# A nanobody against the sulfur reduction protein DsrE

The target is the sulfur reduction protein DsrE from Acholeplasmataceae, possibly a single domain of it.

Target sequence: MKVLFHIDEISKWSLLSANIKNILKENPSLSVSVVANAEAVDLFATQISLEKNVTYFVCNNALTSRKIDKTKLVSNIEITPSGVYKILLLQEEGYKYIKP

Starting nanobody: QVQLVESGGGLVQAGGSLRLSCAASGIDSNIKFLGWYRQAPGKERELVAGIDTESGSTYYADSVKGRFTISRDNAKNTVYLQMNSLKPEDTAVYYCAALSLGSSFRLYWGQGTQVTVSS

Structure prediction before any mutation:
Amino acid sequence: MKVLFHIDEISKWSLLSANIKNILKENPSLSVSVVANAEAVDLFATQISLEKNVTYFVCNNALTSRKIDKTKLVSNIEITPSGVYKILLLQEEGYKYIKP
Amino acid sequence: QVQLVESGGGLVQAGGSLRLSCAASGIDSNIKFLGWYRQAPGKERELVAGIDTESGSTYYADSVKGRFTISRDNAKNTVYLQMNSLKPEDTAVYYCAALSLGSSFRLYWGQGTQVTVSS
């Protein structure tokens, strides 16, 4: 089973992290991805901890419009041209959409 | 409520062009994508082209890149698909689609318009 979490608000980071930990505790073999867009991309230029074995996609359009210095982004993320298109593509791959 | 009405489909010879239109109503801030899917006989529906409503960025499937152009008239809430250099493989029912990303993932569909490309 594949799960996609969508985060577009900075204030949802703690809830997102808790949700990911809980779902992986119940089923450690899940494929889990996160797509961040809008203001939430700012998080990835701060001191945050990423969950193990989770793929994080960060929207380039949002990074550019918010003038985020990409050299300050945390390691182990994937920059995607558009977060919305990544959500559509992952849904087509069978990911179930969850927005905390 | 989101409503999508397609027009502009028809029969055209290979190498020809068609322009599809989608009149959209009920679009709100949760609608993050407007675009076109198609479904050929015996095949699954596939994403063809789209516009991110916030950034204006466009997306194209590899099979249509360079031949199809999507555009949007915000004043009329209309989305267009200009299809050039049409091939028999482009024959399908074309659906206008709107993606809502509020609390849940929801795709809204139009009724579809037939495009038939003859050799």

The site includes helical residues N61, S65, G83, V84, Y85, I87, L88 and Q91, strand residues H6, C59 and Y97, and loop residues D8, A38, S82 and K99. Both chains are numbered sequentially, without an antibody numbering scheme.

None of these binders has been made or assayed; every structure and binding effect is a prediction. Each variant is compared with the parent sequence, the best design up to that point. Swapped residues belong to the nanobody, and the partners they touch belong to the target.

## 1. S55G, L99F, L101Y and L107H

In CDR2, S55 rests against N61. In CDR3, L99 meets L88, L107 grazes it, and L101 nestles among H6, V84, I87 and Y97.

The predicted effect is strongly negative, and the binder cannot be placed reliably. Aromatic rings may crowd spaces that suit leucine, but no single swap can be blamed.

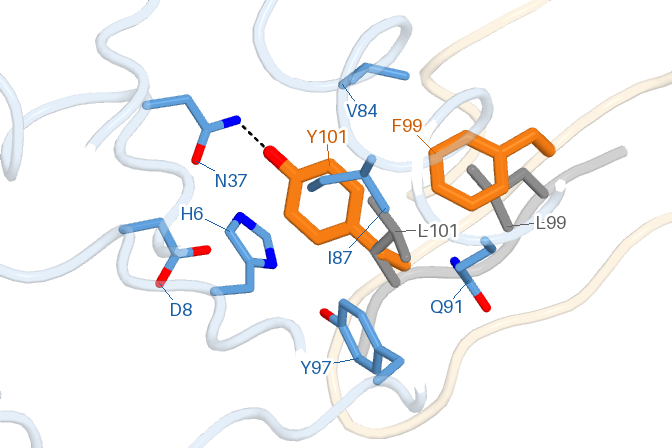
L101Y and L99F near target H6, V84, I87 and Y97, with old side chains gray, new ones orange and target residues blue. These views use one predicted model apiece and draw its polar contacts as dashes; a bond that most other predictions lack is treated as absent in the text.

## 2. F33N, Y59I, L99R and F105I

F33 in CDR1 touches Y85 and L88, Y59 in CDR2 touches Y85, and L99 meets L88. F105 in CDR3 spans I87, L88, Q91 and Y97.

The modelled interaction gets much weaker, with no dependable binding geometry. Removing aromatic rings while bringing polar groups toward L88 probably spoils the hydrophobic fit.

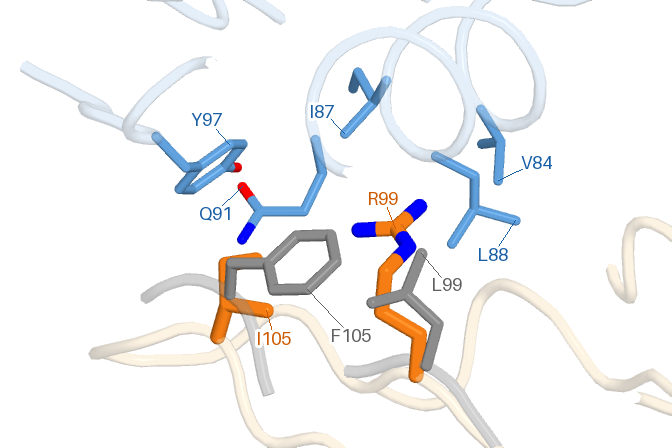
F105I and L99R, overlaid on the parent's pose, near target I87, L88, Q91 and Y97.

## 3. G50H, T58P, S104R and F105L

G50 and T58 in CDR2 have no lasting target contact. S104 skims Y97, next to the broadly engaged F105.

The predicted effect is sharply negative, and the binder's position becomes uncertain. Losing the ring could matter, as could added bulk or a proline-distorted backbone.

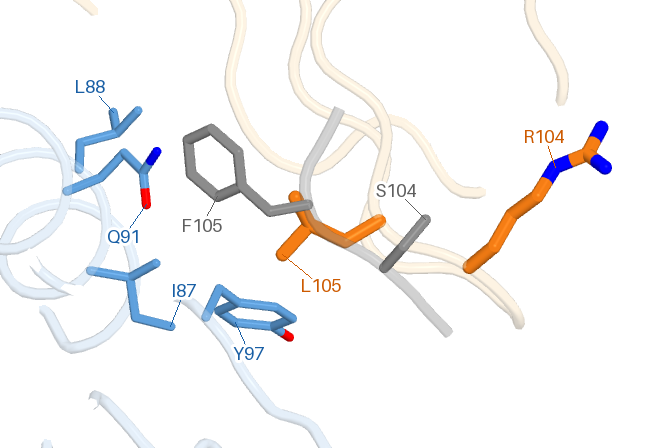
F105L and S104R, overlaid on the parent's pose, near target I87, L88, Q91 and Y97.

## 4. G50N

This swap adds a polar side chain at G50, which has no steady partner.

The modelled interaction becomes far weaker, without a trustworthy pose. Since the histidine-containing variant fares similarly, glycine may be leaving room that a larger side chain would obstruct.

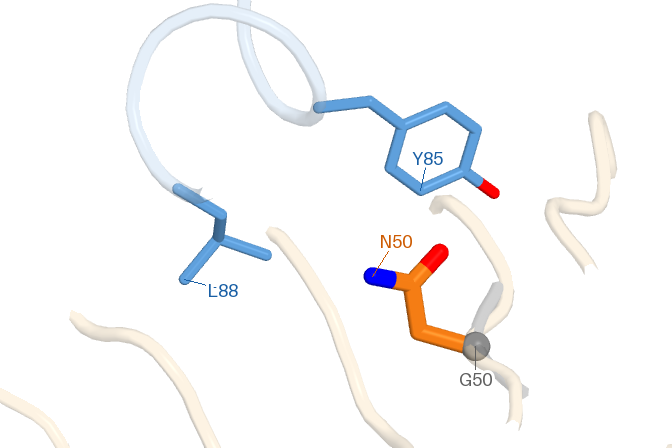
G50N, overlaid on the parent's pose, near target Y85 and L88.

## 5. Y59F

Y59 lies against Y85, and the swap removes only its hydroxyl.

The predicted effect is positive, making this variant the parent sequence. F59 touches both V84 and Y85. Binder D52 gains V84, while binder K32 loses V84 and F33 loses Y85. A wholly nonpolar ring seems to settle better on this hydrophobic surface.

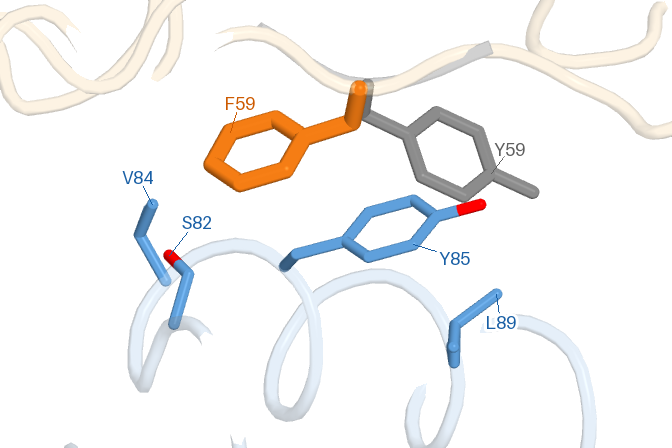
Y59F beside target S82, V84 and Y85.

## 6. L99V

Valine shortens the CDR3 side chain that meets L88.

The modelled interaction gets weaker, so leucine stays. V99 still reaches L88, while binder K32 and L101 gain V84 and F33 regains Y85. These contacts do not explain the decline, though valine may fill the space less snugly.

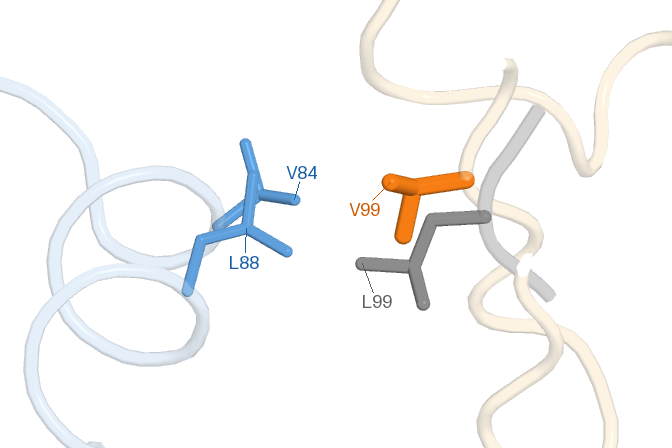
L99V beside target V84 and L88.

## 7. D52E

D52 in CDR2 now leans on V84. Glutamate extends its charge by one methylene.

The modelled interaction gets stronger, and E52 enters the parent sequence. It keeps V84 and hydrogen-bonds to N61 and S82, probably because the longer chain brings its carboxylate within reach. Binder K32 and L101 also pick up V84, and F33 picks up Y85.

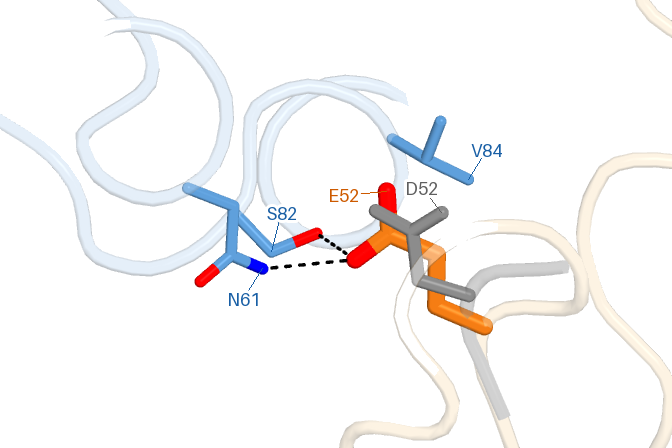
D52E beside target N61, S82 and V84.

## 8. E52Y

Tyrosine replaces the glutamate that links N61, S82 and V84.

The predicted effect is heavily negative, with no credible placement, and glutamate remains. A bulky, rigid ring presumably cannot reproduce the carboxylate's hydrogen bonds.

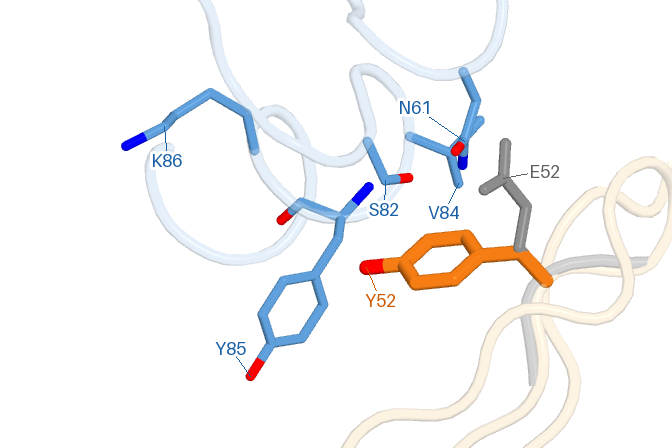
E52Y, overlaid on the parent's pose, near target N61, S82 and V84.

## 9. K32R, F33M, S55T and S103G

In CDR1, K32 touches V84 and F33 touches Y85 and L88. S55 now hydrogen-bonds to N61, and S103 in CDR3 brushes Y97 and K99.

The predicted effect is positive, and all four swaps join the parent sequence. R32 forms a salt bridge with D8, although it also approaches the like-charged target K99. M33 covers V84 and L88, T55 rests on N61, and G103 remains peripheral.

Elsewhere on the binder, framework L47 gains L88, E52 presses against N61 and E54 gains A38, while F59 loses a contact with S82 and L101 loses V84. The salt bridge is a plausible contributor, but the credit belongs to the group.

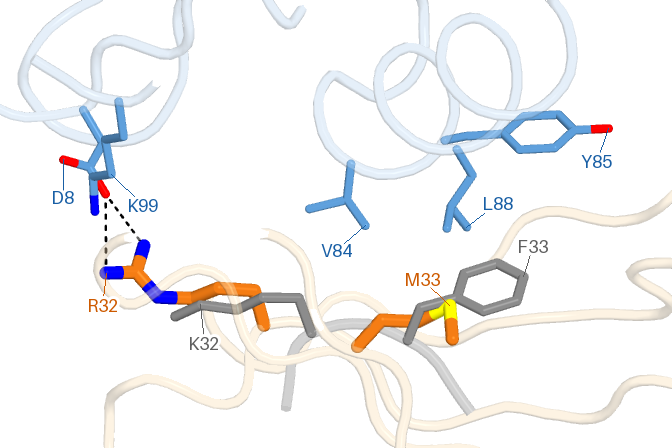
F33M and K32R beside target D8, V84, Y85, L88 and K99.

## 10. R32K, E52D, T55S and F59Y

These swaps restore starting residues. R32 pairs with D8, E52 bonds to N61 and S82, T55 touches N61, and F59 covers V84, Y85 and L88.

The modelled interaction weakens greatly. K32 trades the salt bridge for V84, while D52 and S55 make only glancing contacts. Y59 hydrogen-bonds to S82 and keeps Y85 but leaves V84 and L88. Binder L47, E54 and S57 lose their partners, though L101 regains V84. Polar and hydrophobic losses probably both contribute.

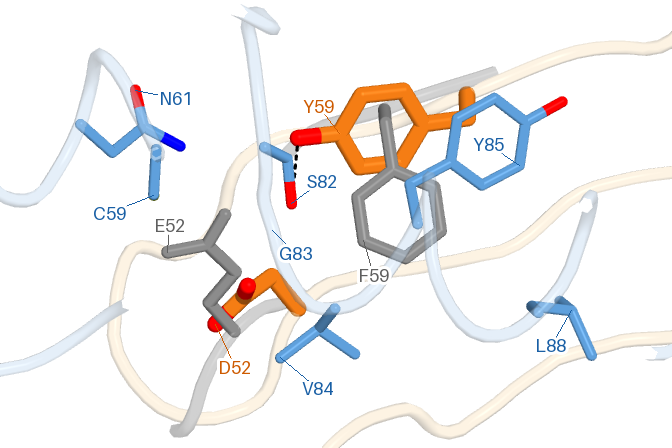
F59Y and E52D beside target N61, S82, V84, Y85 and L88.

## 11. G102M

G102 in CDR3 lightly touches target K99.

Here the predicted effect is negative, and glycine is retained. M102 finds no lasting partner, so the contacts explain little. The loop may depend on glycine's backbone freedom.

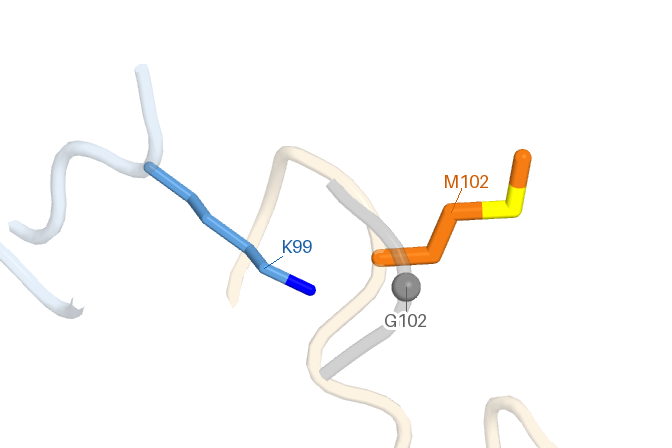
G102M near target K99.

## 12. S57L, F59W, L99I and L101N

S57 in CDR2 touches N61, F59 covers V84, Y85 and L88, and L99 meets L88. L101 contacts H6, I87 and Y97, with its backbone hydrogen-bonded to target K99.

The modelled interaction gets far weaker, and no pose is convincing. Asparagine may be too polar for its surroundings or tryptophan too large, but their effects cannot be separated from the other swaps.

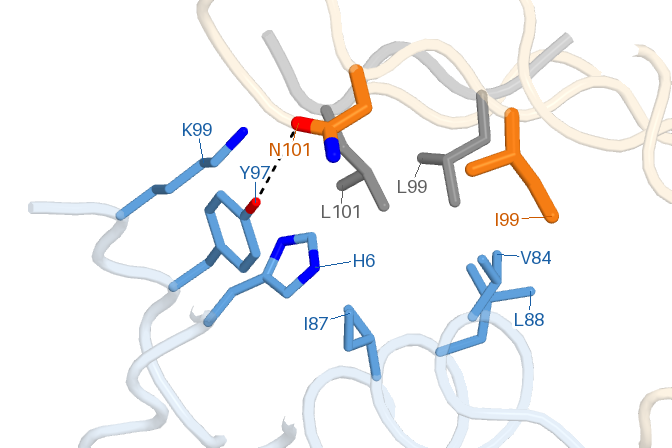
L101N and L99I near target H6, I87, L88, Y97 and K99.

## 13. E52Y

This swap returns in the updated parent sequence, where E52 bonds to N61 and S82 and lies against N61 and V84.

Again the predicted effect is strongly negative and the placement unreliable. The same result in both backgrounds suggests that the position needs a slender hydrogen-bond acceptor.

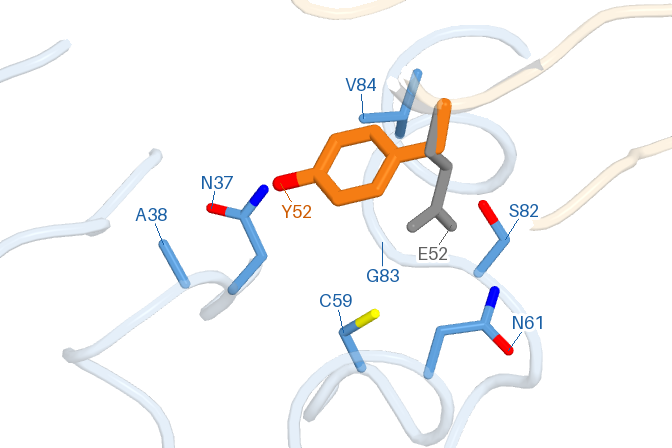
E52Y, overlaid on the parent's pose, near target N61, S82 and V84.

## 14. F59M

A flexible hydrophobic chain replaces the ring that covers V84, Y85 and L88.

The modelled interaction gets weaker. M59 holds only Y85, and binder L47 loses L88. Hydrophobicity alone appears insufficient without the ring's broad, flat shape.

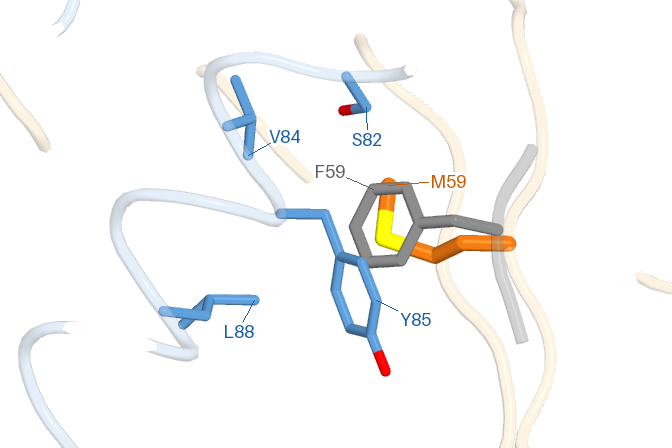
F59M beside target V84, Y85 and L88.

## 15. F59Y

This time the hydroxyl alone is restored to the ring lying across V84, Y85 and L88.

The predicted effect is large and negative, so F59 stays. Y59 hydrogen-bonds to S82 and keeps Y85 but gives up V84 and L88. Binder M33 loses V84, E52 loses its close packing with N61, and E54 loses A38, while R32 gains V84. The new bond seems to draw the ring away from a better hydrophobic fit.

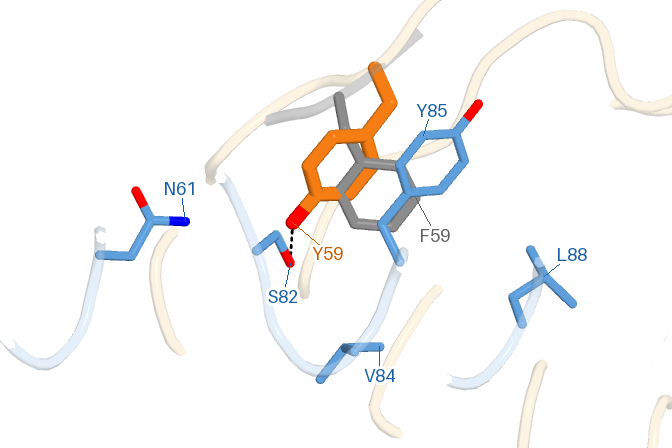
F59Y beside target S82, V84, Y85 and L88.

## 16. G103R

G103 makes only faint contact with Y97 and K99.

The predicted effect is about neutral, and the parent sequence keeps glycine. R103 merely grazes Y97, suggesting that this edge position has room for a long, charged side chain but gains nothing from it.

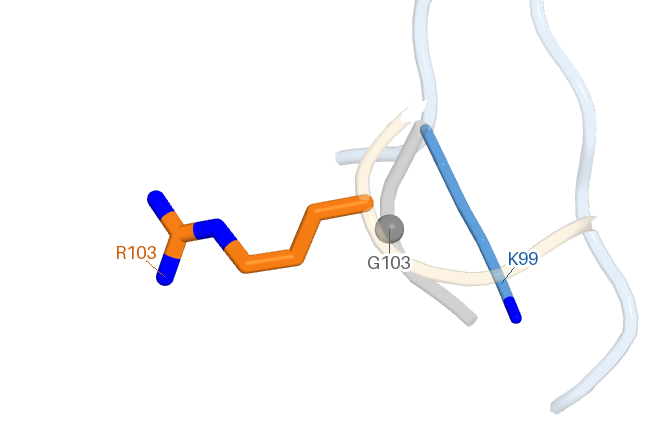
G103R near target K99.

## 17. E54D

E54 in CDR2 rests against A38, and aspartate keeps its charge on a shorter chain.

The modelled interaction is essentially unchanged, and E54 is kept. D54 scarcely reaches A38, so that contact probably contributes little.

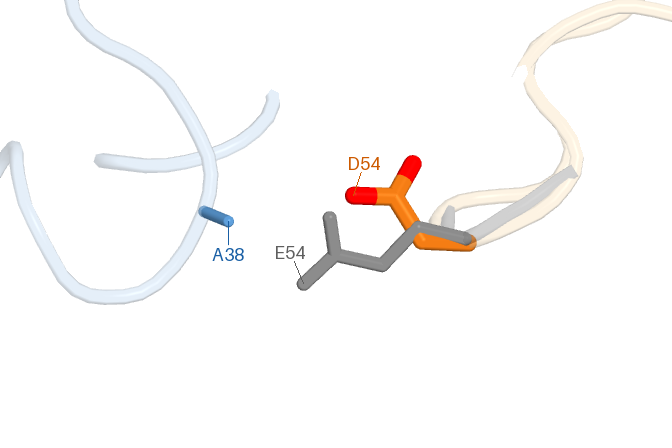
E54D near target A38.

## What the target favors

The best design is variant 9, which carries K32R, F33M, D52E, S55T, Y59F and S103G. Its predicted interaction is much stronger than that of the starting nanobody, and its interface is modelled with confidence.

Final sequence: QVQLVESGGGLVQAGGSLRLSCAASGIDSNIRMLGWYRQAPGKERELVAGIETETGSTFYADSVKGRFTISRDNAKNTVYLQMNSLKPEDTAVYYCAALSLGGSFRLYWGQGTQVTVSS

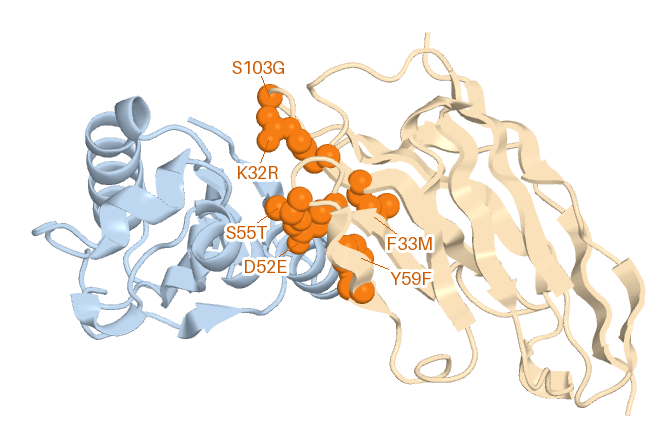
The final complex, with the target pale blue, the binder pale orange and side chains that differ from the start as orange spheres.

The predictions favor nonpolar cover for target V84, Y85 and L88, supplied by binder F59 together with M33, L47 and L99. Phenylalanine is preferred to tyrosine or methionine at 59, and leucine to valine at 99. Binder L101 and F105 extend this cover to target I87 and Y97, although neither is ever swapped alone.

Around that patch, the models favor polar side chains with enough reach. Glutamate at binder position 52 bonds to target N61 and S82, and arginine at 32 pairs with target D8, though its benefit is not isolated. Binder positions 54 and 103 tolerate the swaps tried.

The predictions argue against replacing the binder's glycines at 50 and 102, placing a bulky ring at 52, or gaining a hydrogen bond at 59 at the expense of hydrophobic packing.